Target: small ribosomal subunit protein bS6.

Target sequence: MNKYELAVVLNVKLEDEERAAAIEKVTGYITRFGGTVTNVDEWGKKRLAYEIQKMKEGFYYFIKFDGDSTTPNELEAHVRIMEPVIRYLCVRQEA

Starting minibinder: MTKEERKVFNKIKEKLREIADNKAETDDREKASKLFNELIDLVKEASKIFKDEKFISKAHRLLWEGPEELEEYVEEYEKNQ

Co-folded model of the target and the binder:
């Protein structure tokens, strides 16, 4: 099993409930693909390094999880098509 | 650093320079967005091949702080190799 971290940037126009539902869906994908969520770190609303769809801010989450070597690609394929997600990246982490 | 690691590391350095040059010269927002997307892809590529997981973990977080922060770290990392 490997350790991973997924960065997810959500649309700033989401209401709190929509944002919570989106993150729950992401963590559900992690467990669906054999992973185990170990931490969810919410940075909150932050200025984007560049504009995305005319937005200058987004909601940032960093989700740490354990999974096998196939988990990140399967996870990203599903996160990529989620409407509220404007950016994402999953990388392997230090154990 | 292996030959493969150095190749992707150098690509990251070059992309960060392109981002800085665009900001300093024209500040073309569409070009800045494209360059940042390419930088994300390079960090993902590096995450698959770098053995130094501490570098990847920190680069990942700094990427989202901003390209200037990541550039500073990348330069410091290279000096310590």
């Amino acid at each position: 099993m490997n350790k991973y971290e997924l960065a997810v940037v959500l649309n700033v126009k989401l209401e709190d409930e929509e944002r919570a539902a989106a993150i729950e869906k992401v963590t559900g994908y992690i467990t669906r693909f054999g992973g185990t969520v170990t931490n969810v770190d919410e940075w909150g609303k932050k200025r984007l390094a560049y504009e995305i769809q005319k937005m200058k801010e987004g909601f940032y989450y960093f989700i740490k999880f354990d999974g096998d070597s196939t988990t990140p690609n399967e996870l990203e394929a599903h996160v990529r098509i989620m409407e509220p997600v404007i950016r994402y990246l999953c990388v392997r982490q230090e154990a | 650093m292996t030959k493969e690691e150095r190749k992707v590391f150098n690509k990251i350095k070059e992309k960060l320079r392109e981002i800085a040059d665009n900001k300093a010269e024209t500040d073309d927002r569409e070009k800045a967005s494209k360059l940042f997307n390419e930088l994300i892809d390079l960090v993902k590529e590096a995450s698959k091949i770098f053995k130094d997981e501490k570098f990847i973990s920190k680069a990942h977080r700094l990427l989202w702080e901003g390209p200037e922060e990541l550039e500073e770290y990348v330069e410091e990392y290279e000096k310590n190799q």

All structures and binding effects here were predicted by computation, and none was measured.

## Mutant 1: positions 29 and 33

The edits were R to D at position 29 and S to A at position 33, in binder helix 2. R29 had grazed target E51, and S33 had rested against target Y50. The modelled interface was plausibly as stable as before, so the starting design remained the reference. A33 kept the Y50 contact, suggesting that the hydroxyl was dispensable, while D29 sat near the like charge of E51.

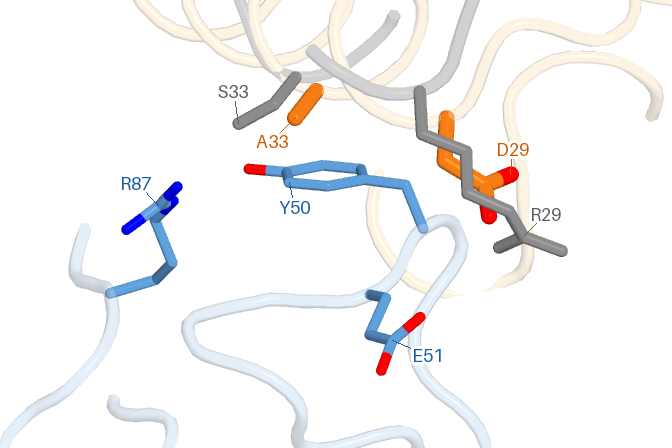
R29D and S33A near target Y50, E51 and R87, with old side chains gray, new ones orange and target residues blue. In every panel, a dashed line is a polar contact in that particular model; the text counts only contacts that most of the models share.

## Mutant 2: position 57

The edit was S to L at position 57, in helix 3. The serine had hydrogen-bonded to target Q93 and the E94 backbone. On this prediction, leucine would make binding far weaker. The binder could not be placed reliably; leucine may have been too bulky for this spot.

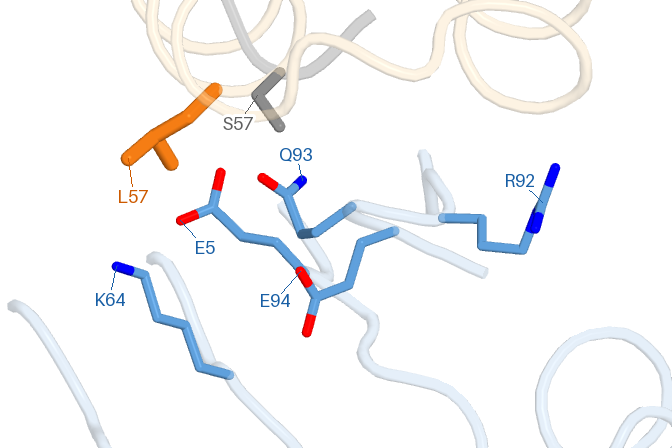
S57L beside target R92, Q93 and E94.

## Mutant 3: positions 33 and 36

Scored S to I at position 33 and F to V at position 36, in helix 2. Both old residues had touched target loop residue Y50, and F36 also A49. Predicted verdict: loss. I33 only brushed target E51, and V36 reached Y50 alone. Poorer coverage of the loop was a likely cause, with neither edit isolated.

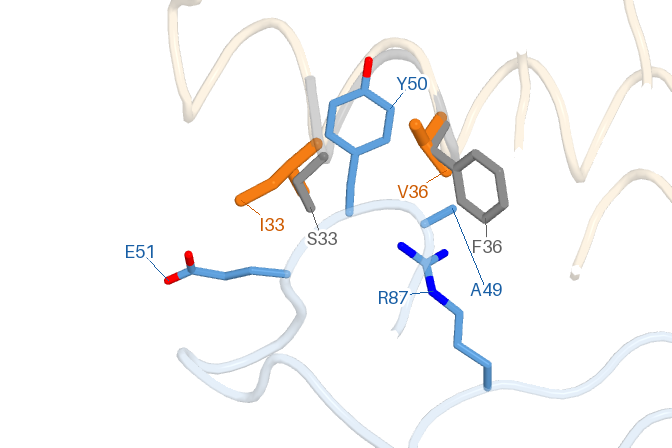
S33I and F36V against target A49, Y50 and E51.

## Mutant 4: positions 53 and 60

Helix 3 received E to Q at position 53 and H to F at position 60. E53 had formed a salt bridge with target R92. H60 had lain on the target's sheet, hydrogen-bonding to E5 and the L89 backbone. The modelled interface was plausibly less stable. Both new residues kept the old neighbours, but the bridge and both hydrogen bonds disappeared, suggesting that packing alone did not suffice.

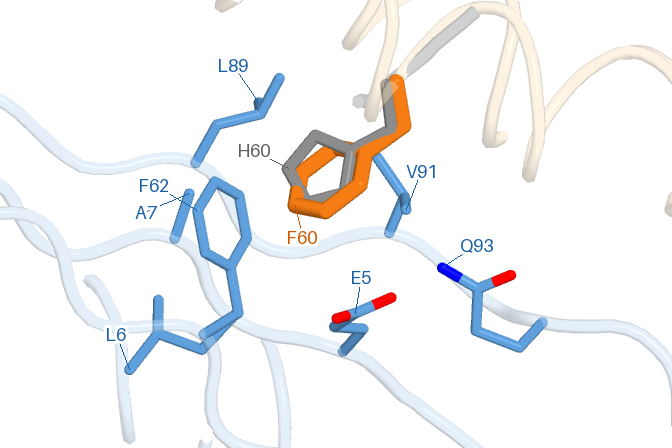
H60F among target E5, A7, F62, L89 and V91.

## Mutant 5: positions 44 and 47

The edits were K to N at position 44 and S to I at position 47, in helix 2. K44 had paired with target E76 and touched L89, while S47 had sat against target V91. Binding was predicted to become much weaker, and no dependable complex emerged. The removed charge, crowding at position 47 or both could have been responsible.

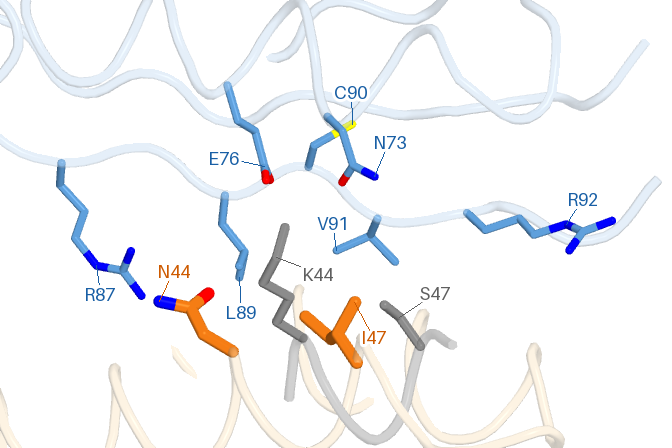
K44N and S47I near target E76, L89 and V91.

## Mutant 6: position 57

Scored S to T at position 57, the hydrogen-bond partner of target Q93 and E94. Predicted verdict: neutral. T57 kept the bond to the E94 backbone and leaned on Q93. Unlike leucine, threonine is small and carries a hydroxyl, which probably let it fit.

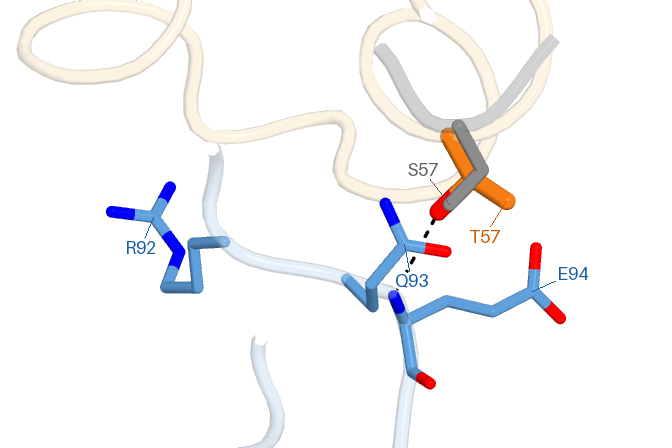
S57T beside target Q93 and E94.

## Mutant 7: position 60

The edit was H to T at position 60, where histidine had contacted target E5, A7, F62, L89 and V91. The computed interface was plausibly far less stable, with no trustworthy placement of the binder. Threonine was probably too short either to cover that patch or to reach histidine's hydrogen-bond partners.

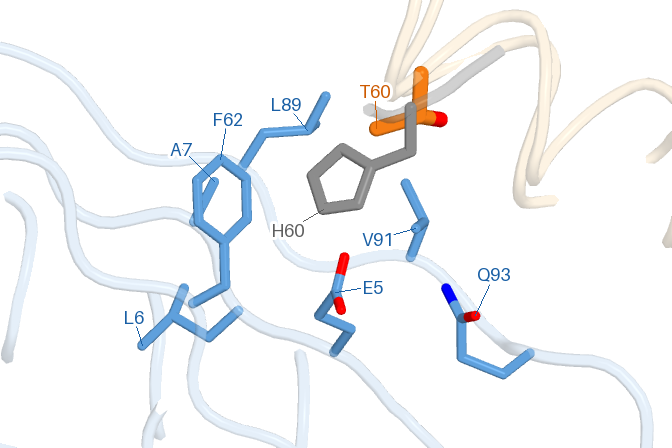
H60T among target E5, A7, F62, L89 and V91.

## Mutant 8: positions 54 and 61

Helix 3 took K to G at position 54 and R to N at position 61. K54 had grazed target E94; R61 had formed salt bridges with target E5 and D41 and rested on F62. On this prediction, the pair would make binding far weaker. The bound arrangement was uncertain. Glycine might have loosened the helix, and asparagine lacked arginine's charge and reach.

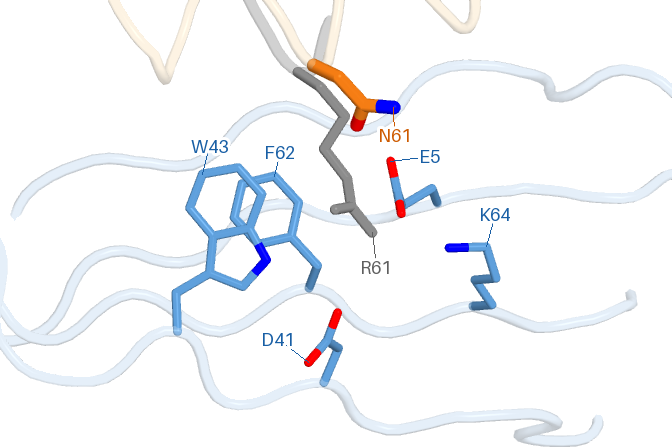
R61N near target E5, D41, F62 and K64.

## Mutant 9: positions 54 and 64

Scored K to E at position 54 and W to F at position 64, in helix 3. K54 had just reached target E94, and W64 had covered target A7, V9, Y60, F62 and R87. Predicted verdict: loss. F64 gave up V9 and R87 while gaining target L89, and E54 pressed against the like-charged E94. Either the smaller ring or repulsion could have hurt.

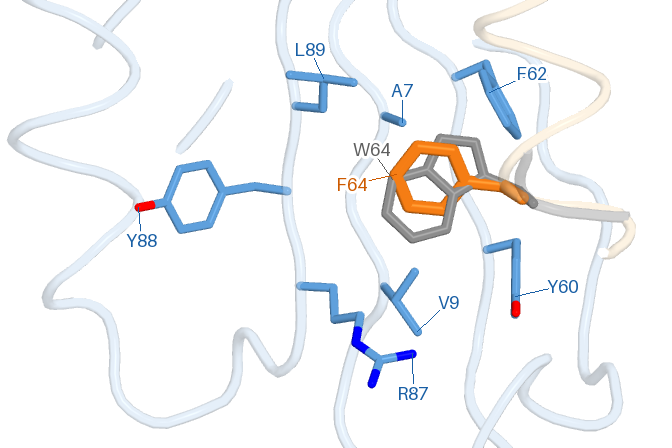
W64F over target A7, V9, Y60, F62 and L89.

## Mutant 10: positions 33 and 65

The edits were S to R at position 33, which had touched target Y50, and E to N at position 65, which had touched target W43 from helix 3. The modelled interface was plausibly less stable. R33 traded Y50 for a hydrogen bond to the target's E51 backbone, and N65 stayed on W43. Binder V43 and W64 lost target L89 and V9 respectively, perhaps outweighing the new contacts.

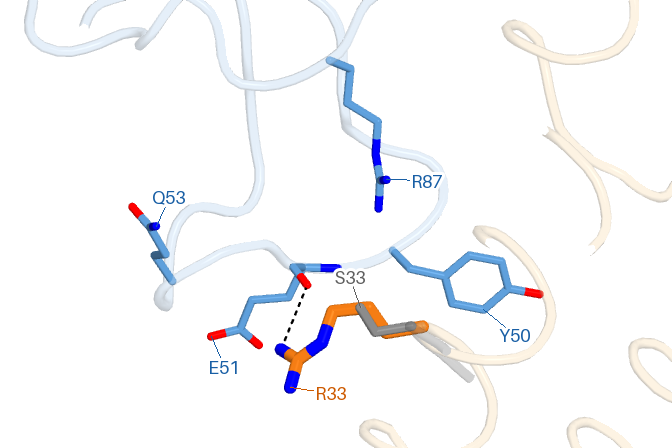
S33R near target Y50, E51 and R87.

## Mutant 11: position 65

The edit was E to V at position 65, where glutamate had lain against target W43. Binding was predicted to weaken. V65 still touched W43, and binder S57 lost its bond to target E94, but that had also happened harmlessly in mutant 1. The contacts did not explain the result.

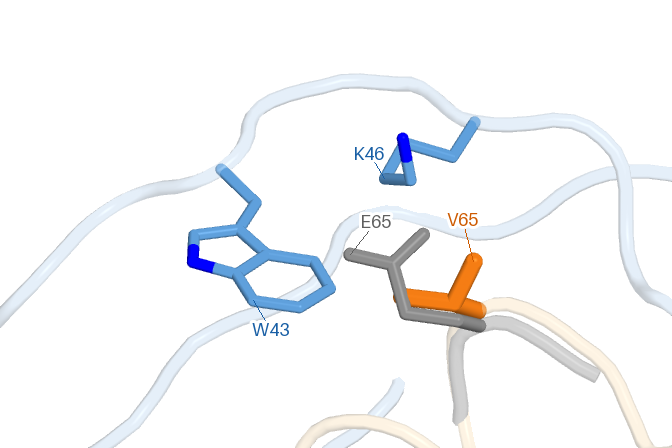
E65V beside target W43 and K46.

## Mutant 12: positions 29 and 44

Scored R to Q at position 29 and K to R at position 44. R29 had skimmed target E51, and K44 had engaged target E76 and L89. Predicted verdict: gain, and both edits entered the reference. Q29 stayed peripheral, while R44 kept the salt bridge and L89 contact and added packing against E76. Arginine's broader charged group may have fitted better, although it was not tested alone.

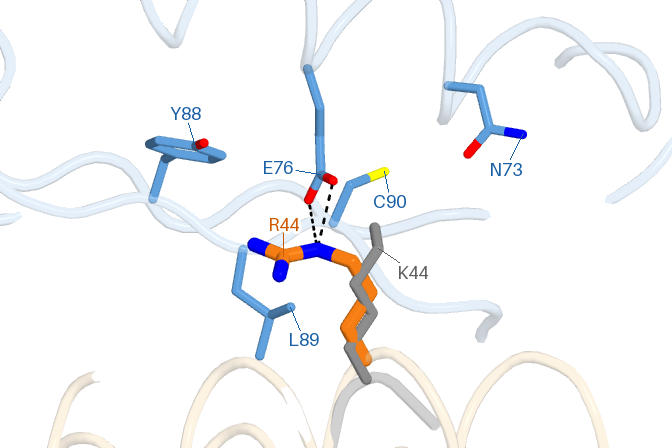
K44R near target N73, E76 and L89.

## Mutant 13: positions 32 and 47

Helix 2 received A to G at position 32 and S to K at position 47. A32 had touched target Y50; S47 had met target V91 and made a backbone hydrogen bond to R92. The computed interface was plausibly far less stable than the new reference, and no reliable complex formed. Lysine may have crowded V91, though this pair could not exclude an effect of glycine.

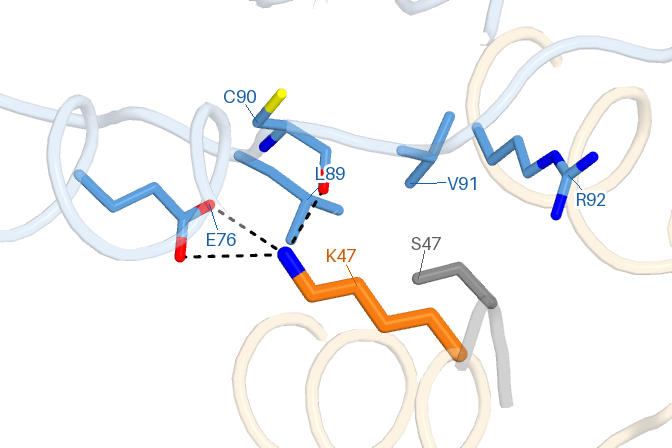
S47K near target E76, V91 and R92.

## Mutant 14: position 56

The edit was I to E at position 56, in helix 3, where isoleucine had nestled against target V91. On this prediction, glutamate would make binding much weaker. E56 scarcely reached target V91 and R92, and binder W64 and E65 lost target W43. A charge was probably a poor partner for the nonpolar valine.

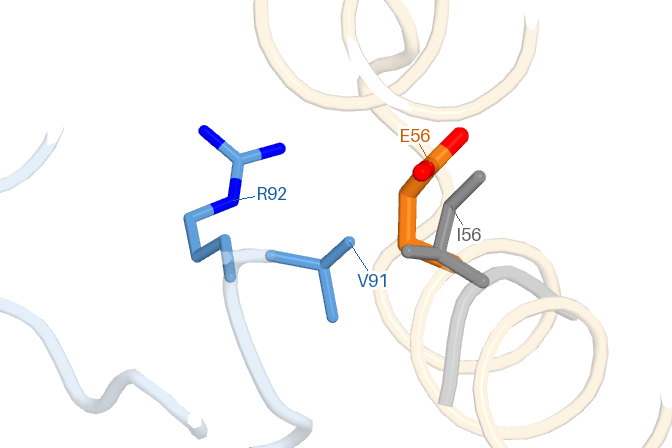
I56E beside target V91 and R92.

## Mutant 15: positions 36 and 37

Scored F to Q at position 36 and N to E at position 37, in helix 2. F36 had covered target A49 and Y50, and N37 had hydrogen-bonded to target R87. Predicted verdict: neutral, leaving the reference unchanged. Q36 lost A49 but hydrogen-bonded to R87, with which E37 formed a salt bridge. The polar gains may have offset the lost packing.

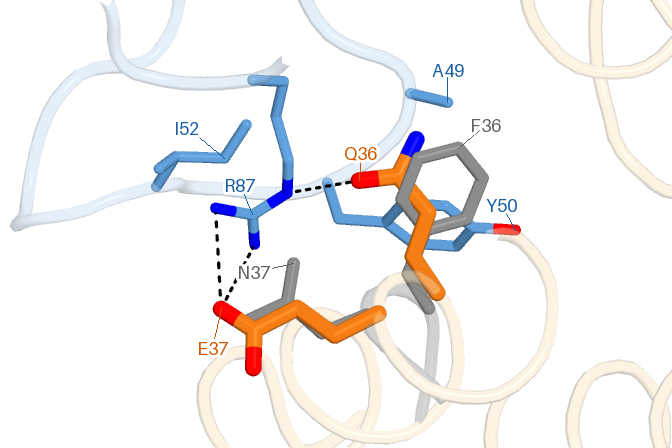
F36Q and N37E near target A49, Y50 and R87.

## Mutant 16: positions 40 and 65

The edits were I to L at position 40, in helix 2, and E to L at position 65. The old residues had touched target L89 and W43 respectively. The modelled interface was plausibly as stable as before, and neither edit was kept. L40 only brushed target R87, Y88 and L89, while L65 held W43. Leucine suits helices better than valine, one possible reason for the difference from mutant 11.

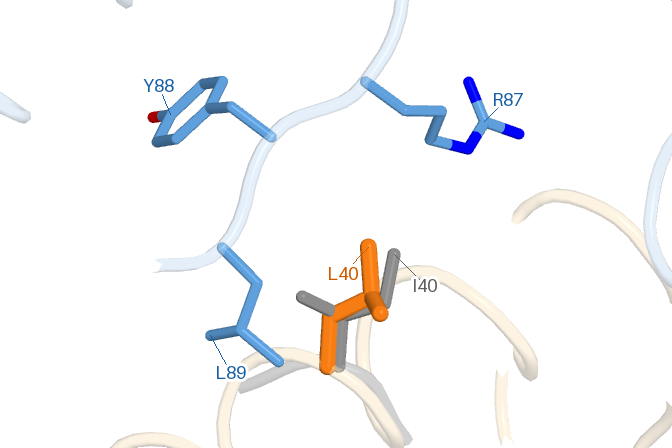
I40L beside target R87, Y88 and L89.

## Mutant 17: positions 47 and 57

The edits were S to I at position 47, next to target V91 and R92, and S to L at position 57, which had bonded to the target's E94 backbone. Binding was predicted to become far weaker, with no dependable placement. L57 alone had done comparable damage in mutant 2, so the share due to I47 remained unknown.

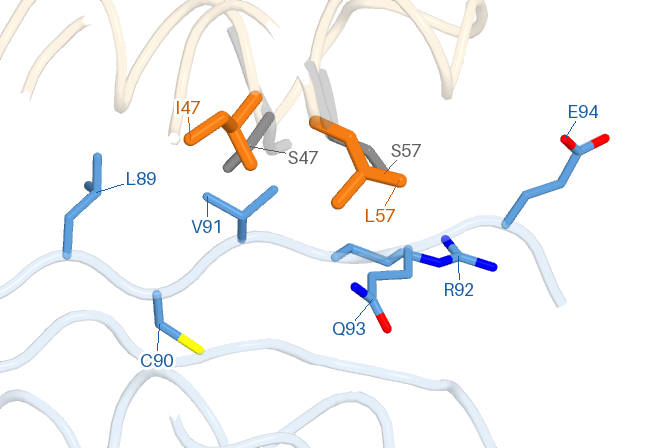
S47I and S57L along target V91, R92, Q93 and E94.

## Mutant 18: positions 53 and 57

Scored E to L at position 53 and S to T at position 57. E53 had lain along target R92, Q93 and E94, forming a salt bridge with R92; S57 had bonded to the E94 backbone. Predicted verdict: gain, and both edits were carried forward. L53 kept its neighbours without the bridge, and T57 kept the bond while adding packing on Q93 and E94. Binder R61 lost its salt bridges. A snugger fit may have compensated; the earlier neutral result for T57 hinted at L53 or the combination.

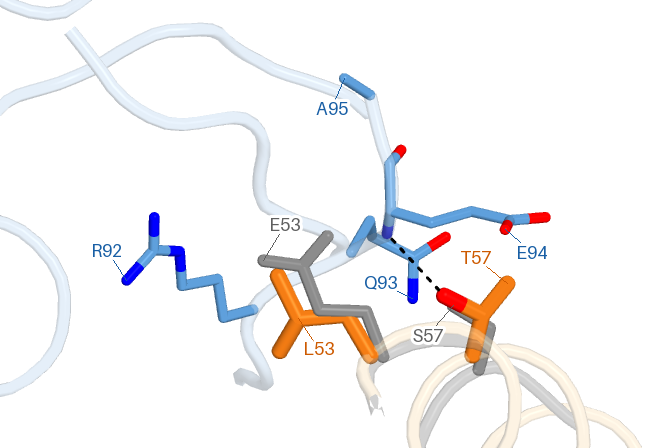
E53L and S57T against target R92, Q93 and E94.

## Mutant 19: position 32

The edit was A to G at position 32, where alanine had rested on target Y50. The modelled interface was plausibly more stable, and this mutant became the reference. G32 hardly reached Y50, while binder R61 regained its salt bridges to target E5 and D41. Removing the methyl may have let the binder settle differently, though the link was indirect. The result also made K47 the likelier problem in mutant 13.

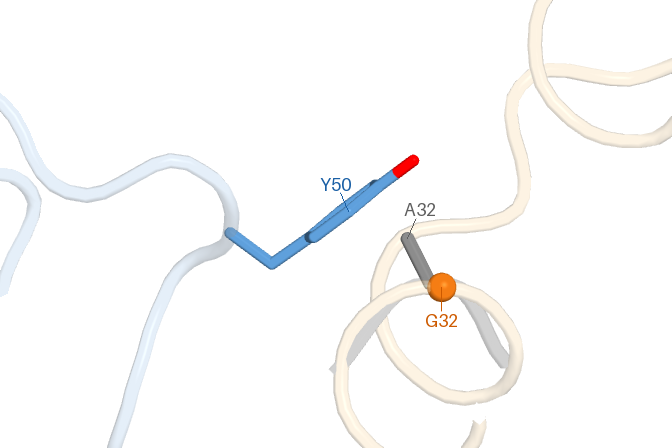
A32G beside target Y50.

## The final design and the target's preferences

Mutant 19 was the best overall, predicted to bind far better than the start. It carried Q29, G32, R44, L53 and T57.

Final sequence: MTKEERKVFNKIKEKLREIADNKAETDDQEKGSKLFNELIDLVREASKIFKDLKFITKAHRLLWEGPEELEEYVEEYEKNQ

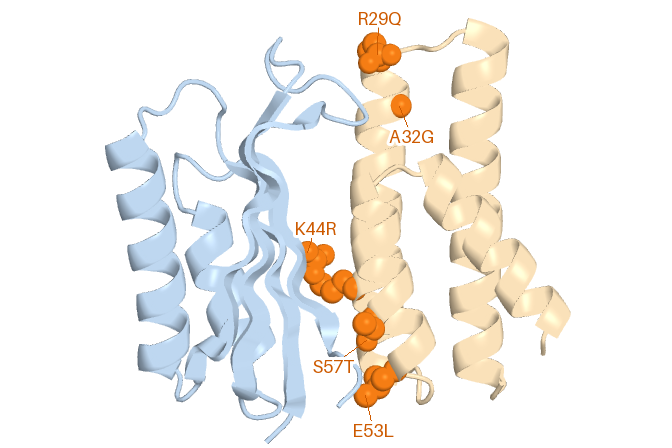
The final complex, with the target pale blue, the binder pale orange and side chains that differ from the start as orange spheres.

The predictions favored nonpolar cover for the target's sheet: binder I40 and V43 on target L89, binder I56 on target V91, and binder W64 across target A7, V9, Y60 and F62. Polar partners accompanied it, with binder H60 bonding to target E5 and the L89 backbone, binder R44 pairing with target E76, and binder R61 with target E5 and D41. Support for R44, R61 and W64 came only from paired edits.

Near the target's C-terminus, the predictions favored leucine at binder position 53 together with a small hydroxyl-bearing residue at 57. Glycine was preferred at 32, facing target Y50, while 36 and 37 tolerated polar partners for target R87. They disfavored a negative charge at 56, a bulky leucine at 57, a short side chain at 60 and valine at 65. Large residues at 47 also looked worth avoiding, although none was tried alone.